A methionine at the very start of the target chain marks this site, with helices to one side and phenylalanine-bearing loops to the other. The target is the periplasmic component of an ABC-type Fe3+-hydroxamate transport system from Methanoculleus, and the binder is a 74-residue helical miniprotein. Every structure and binding effect here is computed, not measured.

Target: MVHAILVCLGVTSDADLARIWAGVIRDDFIHDLHGKIQRIDGYLGLIRELGERSGRPEAAERLASYISDQVALVSSAVEGCRRPRVYYSMGTPLFALNAERFEMDLVEAAGGDPVNRRIERAGKPGVNITPEEFAAFNPEYIFISGFLSAPASDYLAACRRMGLSADAIELGRVYTMPPGWDFGNPRWVLGLTAIAGTLHPERAKFDIAAEQDRFYRTFYGTSAAAVSGNRSFYRP

Starting binder: GYELSHDQLFEKEESDDLIIMILIALRGRPGFKITKKIIKKLAKALMKMSPEELKKLLEKVIENDDFDVDEIIN

Replacements are always in the binder, and the residues they touch are the target's. Each design is compared with the parent sequence, the best so far.

Problem: Asp16 hydrogen-bonds to the backbone of target Met1, Val2 and His3, Met21 rests on Pro125, Phe147 and Phe183, and Glu63 touches Thr92. What do Asp16Ile, Met21Lys and Glu63His do?

Solution: The design is far less likely to bind, by the model, which cannot place it reliably. Isoleucine's side chain cannot hydrogen-bond, and lysine brings charge to a greasy patch; either may be responsible.

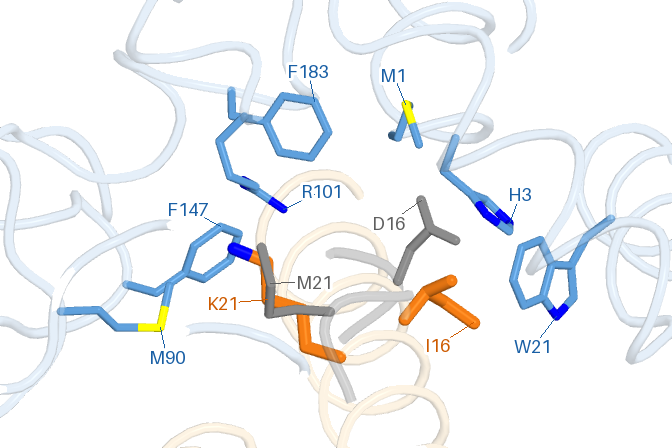
Met21Lys and Asp16Ile (old side chains gray, new orange) are shown with target Met1, His3, Phe147 and Phe183 (blue). Dashes in these pictures mark polar contacts in a single prediction; a bond that most other predictions lack is treated as absent in the text.

Problem: Glu3 hydrogen-bonds to target Thr12, while Glu13 bonds to Asn185 and forms a salt bridge with Arg187. How do Glu3Lys and Glu13Leu fare?

Solution: Predicted binding is weaker. Lys3 only grazes Thr12, and Leu13 packs against His3 and Ala4 without the polar links, whose loss probably matters.

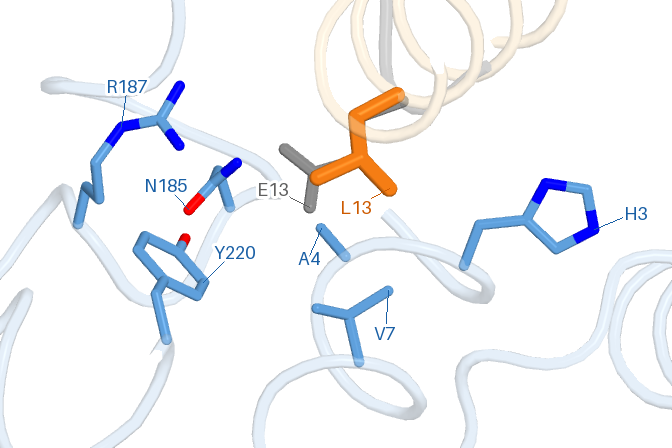
Glu13Leu is shown with target His3, Asn185 and Arg187.

Problem: Asp16 holds the target's first residues, Met21 lies on its phenylalanines, and Arg27 bonds to the His31 backbone. What follows from Asp16Ser, Met21Phe and Arg27Lys?

Solution: The modelled interaction gets weaker. Phe21 adds Met90 and Arg101, and Lys27 keeps the backbone bond. Ser16 reaches only His3, making the lost grip on the chain's start a likely cause.

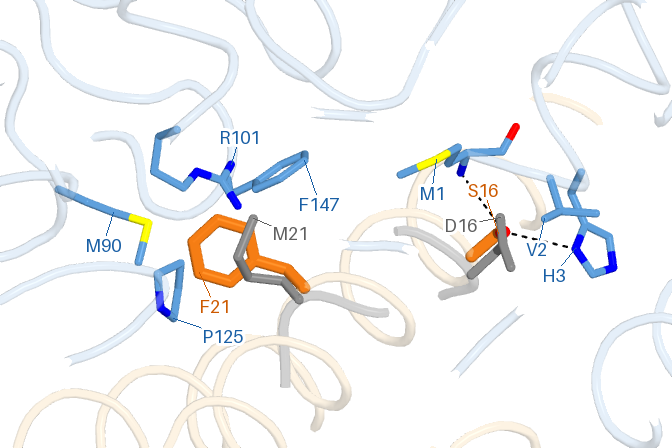
Met21Phe and Asp16Ser are shown with target Met1, His3, Met90 and Phe147.

Problem: Tyr2 pairs backbone to backbone with target Asp14, and Asp17 bonds to the Met1 backbone and touches Phe147. What about Tyr2Lys with Asp17Met?

Solution: This design is predicted to bind more tightly and becomes the parent sequence. Lys2 keeps the pairing, Met17 packs against Met1, Phe147, Phe183 and Gly184, and binder Asp65 gains a salt bridge to Lys124. The broader nonpolar contact may help.

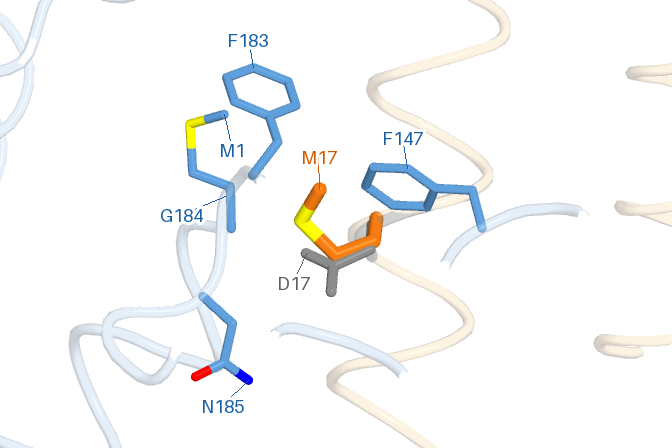
Asp17Met is shown with target Met1, Phe147, Phe183 and Gly184.

Problem: Pro30 grazes target Lys124, and Ile39 brushes Ile25 and Ile30. Do Pro30Val and Ile39Leu matter?

Solution: Together they are predicted to diminish binding. Neither new residue holds a contact, and binder Asp65 loses its salt bridge, perhaps because the loop at position 30 shifts.

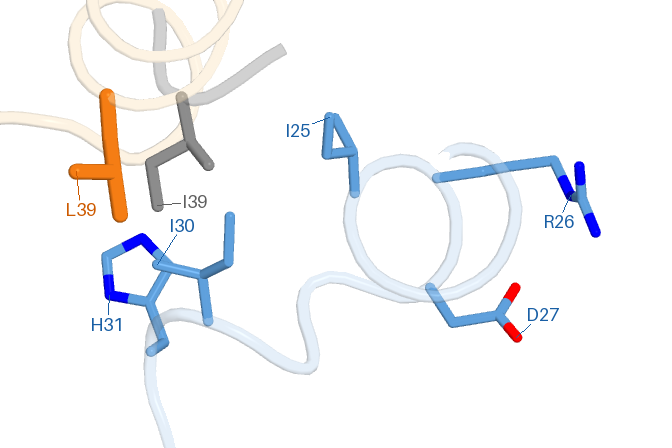
Ile39Leu is shown with target Ile25, Ile30 and His31.

Problem: Lys2 pairs with the target Asp14 backbone, Glu3 bonds to Thr12, and Lys12 forms a salt bridge with Asp14. What comes of Lys2Ile, Glu3Asp and Lys12His?

Solution: Predicted binding is much weaker, with no dependable placement. The shorter Asp3 may miss Thr12, and mostly neutral histidine is a poor partner for Asp14.

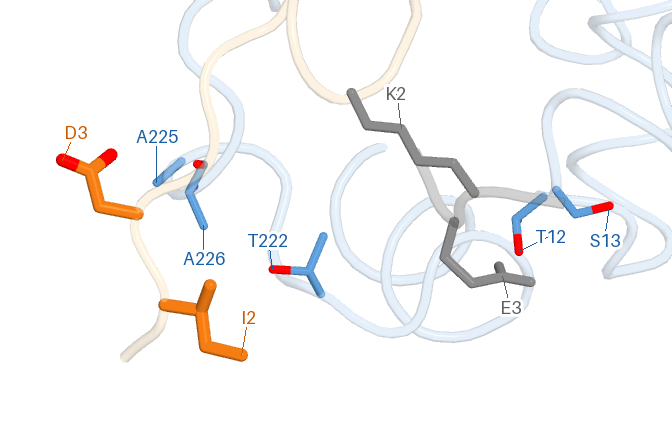
Lys2Ile and Glu3Asp, laid onto the earlier design's pose, are shown with target Thr12 and Ser13.

Problem: Glu3 bonds to target Thr12, Met21 contacts Phe147 and Phe183, and Leu23 touches Ile30. Where do Glu3Arg, Met21Val and Leu23Phe lead?

Solution: The modelled interaction gets far weaker. Arg3 and Val21 keep those partners, while Phe23 scarcely reaches Ile30 and binder Asp65 loses its salt bridge. These modest changes do not explain so large a drop.

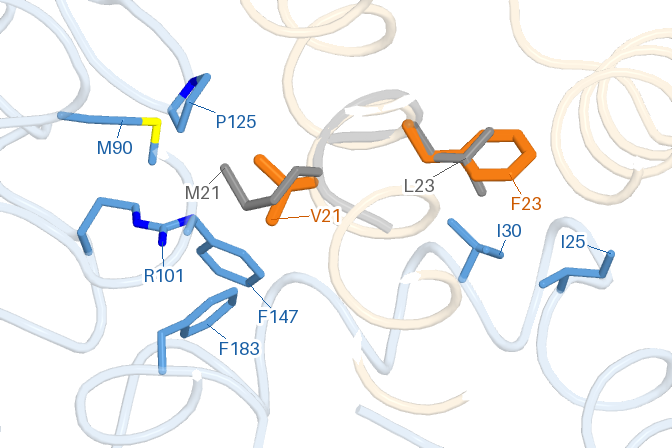
Met21Val and Leu23Phe are shown with target Ile30, Phe147 and Phe183.

Problem: Met17 lies against target Met1, Phe147 and Phe183, Leu18 has no lasting partner, and Glu59 skims Leu148. What happens with Met17Asp, Leu18Tyr and Glu59Lys?

Solution: The set is predicted to boost binding and is carried forward. Asp17 regains its Met1 bond, Tyr18 packs on Phe147 and bonds to its backbone, and Lys59 leans on Leu148. Fuller coverage of this target loop plausibly outweighs losing Met17.

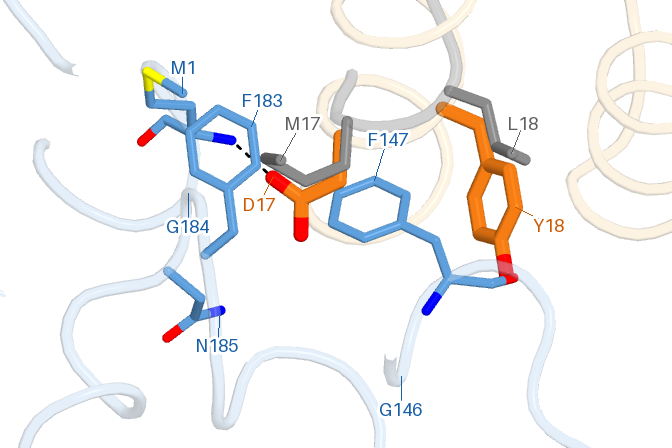
Met17Asp and Leu18Tyr are shown with target Met1, Phe147 and Phe183.

Problem: Phe10 sits against target Tyr216, Tyr220 and Val227, and Ile39 touches His31. What is the effect of Phe10Ala and Ile39Thr?

Solution: Predicted binding is stronger, so this is the new parent sequence. Ala10 makes no lasting contact, but Thr39 packs against Ile30 and hydrogen-bonds to His31. Its hydroxyl may suit that polar neighbour, and the ring at position 10 appears dispensable.

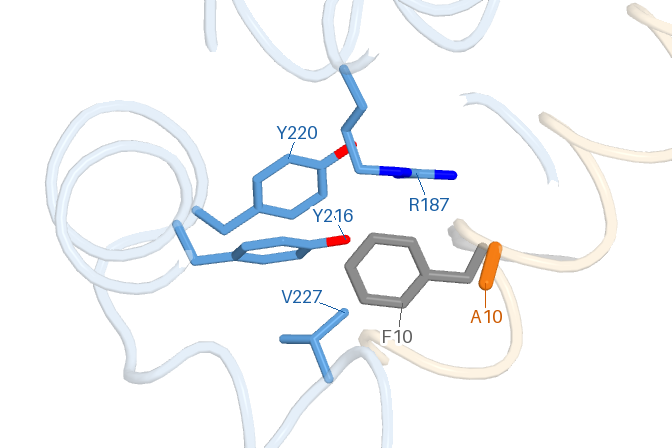
Phe10Ala is shown with target Tyr216, Tyr220 and Val227.

Problem: Leu4 pairs with the target Thr12 backbone, Glu13 links Asn185, Arg187 and Tyr220, and Lys44 touches Ile25. How do Leu4Pro, Glu13Asp and Lys44Asn perform?

Solution: By the model, the design is much less likely to bind, and it finds no convincing position. Proline lacks the amide hydrogen that backbone pairing can use, and aspartate has less reach; both could contribute.

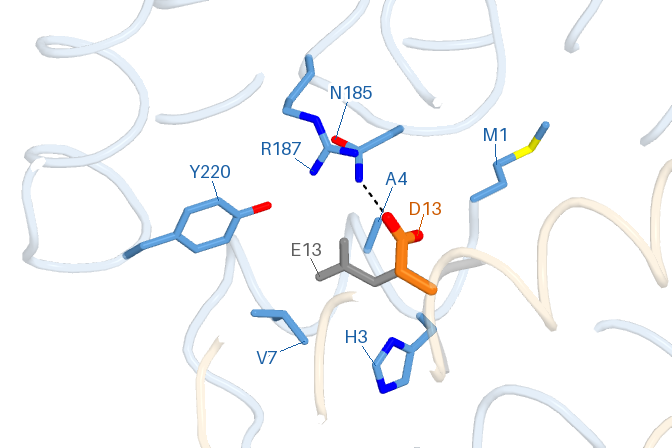
Glu13Asp is shown with target Asn185, Arg187 and Tyr220.

Problem: Glu13 has those same partners, and Met21 lies among target Met90, Arg101, Pro125, Phe147 and Phe183. What if Glu13Asp comes with Met21Gln?

Solution: The design is predicted to bind far more weakly. Asp13 keeps Asn185 and Arg187 but misses Tyr220 and His3. Gln21 bonds to Arg101 but gives up Met90 and Pro125. Length at 13 and nonpolar packing at 21 may both count.

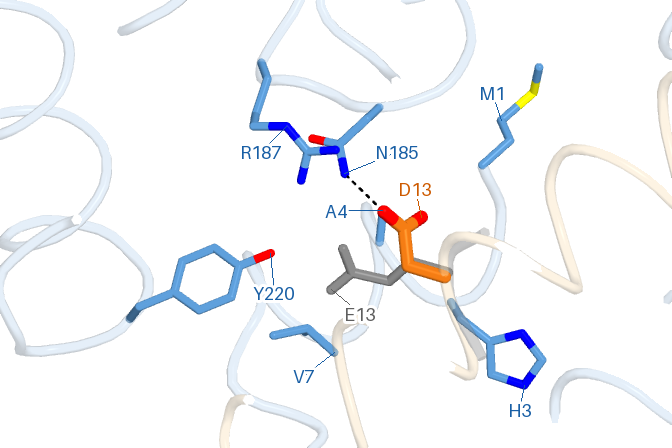
Glu13Asp is shown with target His3, Asn185, Arg187 and Tyr220.

Problem: Tyr18 packs on target Phe147 and now bonds to the Leu148 backbone, while Ile34 grazes His31. What do Tyr18Met and Ile34His bring?

Solution: The modelled interaction weakens sharply. Met18 still touches Phe147 but loses the bond, and His34 finds no partner. The tyrosine's ring and hydroxyl are probably missed.

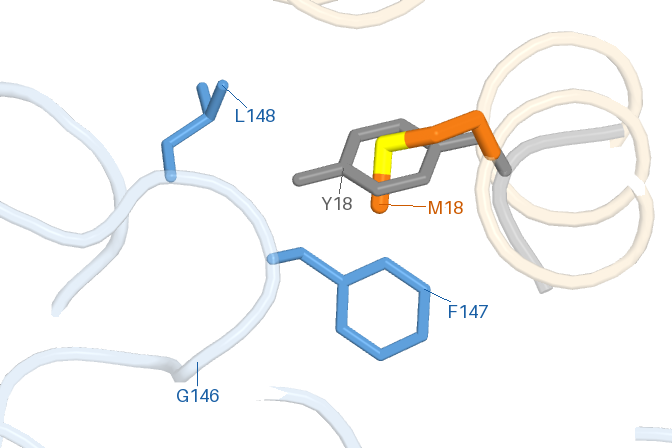
Tyr18Met is shown with target Phe147 and Leu148.

Problem: Glu13 ties into target Asn185, Arg187 and Tyr220, and Thr35 brushes His31. How do Glu13Leu and Thr35Gln turn out?

Solution: Predicted binding is far weaker, and the complex is uncertain. Since Thr35 has so little contact, removing the carboxylate from its polar partners is the likelier cause.

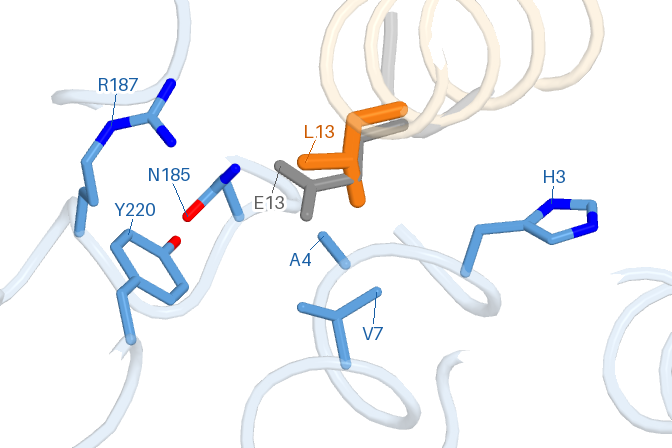
Glu13Leu is shown with target Asn185, Arg187 and Tyr220.

Problem: Lys40 forms a salt bridge with target Asp28, and both it and Lys44 touch Ile25. What results from Lys40Arg and Lys44Thr?

Solution: The design is more likely to bind, by the model, and becomes the parent sequence. Arg40 keeps both partners, while Thr44 only skims Ile25. Arginine may pair better with Asp28, though the contacts give no clear reason.

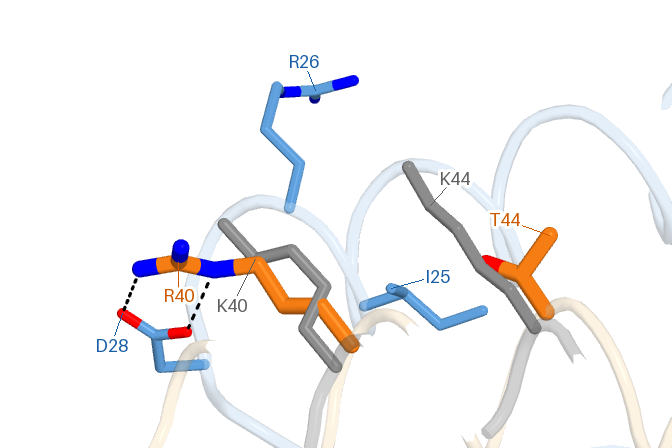
Lys40Arg and Lys44Thr are shown with target Ile25 and Asp28.

Problem: Lys36 lies along target Asp28 and His31, and Ile62 rests on Phe95 and Pro125. What about Lys36Arg with Ile62Lys?

Solution: They are predicted to diminish binding greatly. Arg36 only brushes Arg26, Asp27 and Asp28, and Lys62 leaves Phe95 and grazes Lys124 and Pro125. A positive charge probably suits this nonpolar spot beside Lys124 poorly.

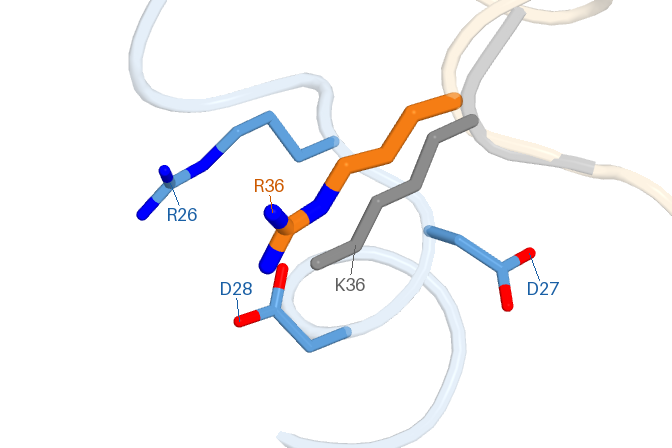
Lys36Arg, with the old binder laid onto the new pose, is shown with target Arg26, Asp27 and Asp28.

Problem: Glu3 and Leu4 both bond to target Thr12, while Ala10 has no steady partner. What do Glu3Arg, Leu4Gln and Ala10Arg change?

Solution: The modelled interaction gets much weaker. Gln4 bonds to Asp14 and Arg10 to the Ser228 backbone, but the Thr12 bonds vanish, as does binder Lys2's pairing with Asp14. The binder's opening loop seems to slip out of place.

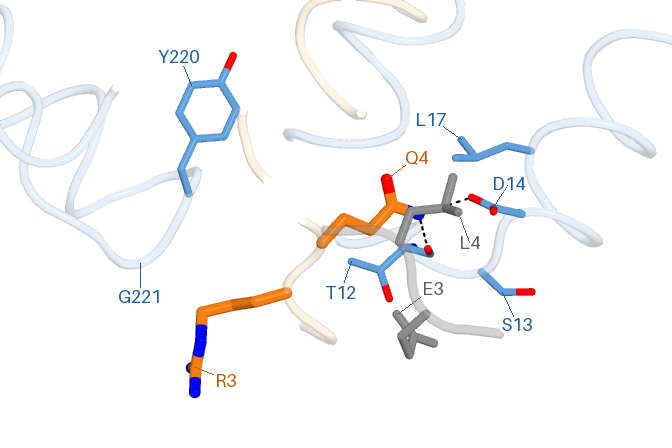
Leu4Gln and Glu3Arg are shown with target Thr12, Asp14 and Tyr220.

Problem: Leu23 now barely reaches target Ile30, and Arg40 pairs with Asp28 and touches Ile25. How do Leu23Tyr and Arg40Tyr fare?

Solution: This design is predicted to bind much more weakly. Tyr23 gains Ile30 packing and a bond to His31, but Tyr40 keeps only Ile25. The missing salt bridge may be costly, as may a bulky ring at 23.

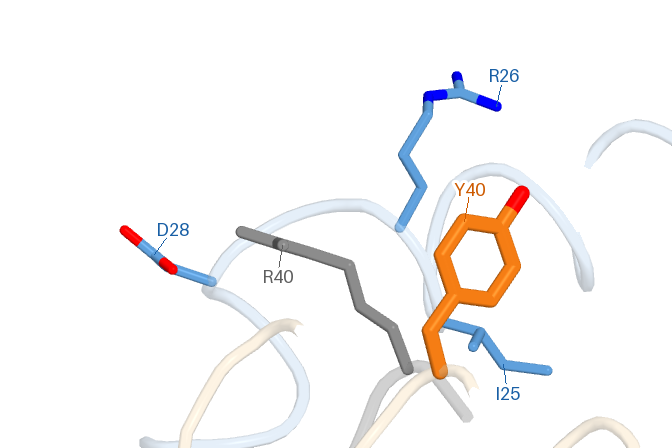
Arg40Tyr is shown with target Ile25 and Asp28.

The best design carries Tyr2Lys, Phe10Ala, Leu18Tyr, Ile39Thr, Lys40Arg, Lys44Thr and Glu59Lys. Its predicted binding is far stronger than the starting binder's, with a confidently modelled interface.

Final binder: GKELSHDQLAEKEESDDYIIMILIALRGRPGFKITKKITRKLATALMKMSPEELKKLLKKVIENDDFDVDEIIN

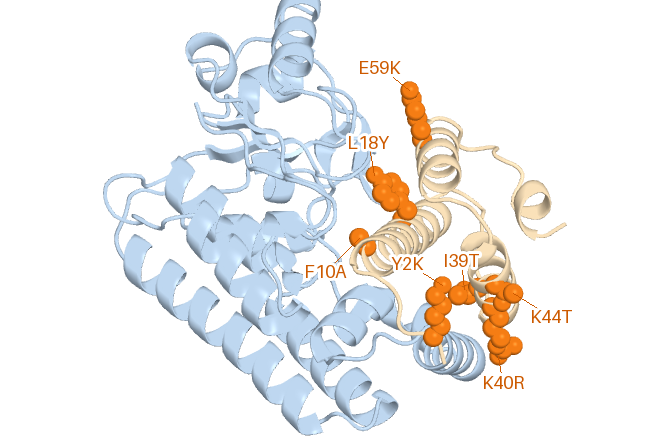
The final complex shows the target in pale blue, the binder in pale orange and side chains changed from the start as orange spheres.

No replacement is tested alone, so the lessons are inferences. The predictions favor binder Glu13 reaching target Asn185, Arg187 and Tyr220, and binder Asp16 holding the start of the target chain. They favor nonpolar Met21 and Ile62 on the surface around target Pro125, Tyr18 against the Phe147 loop, Thr39 beside His31 and a positive residue at 40 facing Asp28. Binder positions 2 to 4 should keep their bonds to target Thr12 and Asp14, while position 10 can be small and 17 accepts aspartate or methionine. The predictions argue against shortening or neutralizing the acids at 13 and 16, replacing Glu3 or Met21, and putting lysine at 62 or an aromatic ring at 23.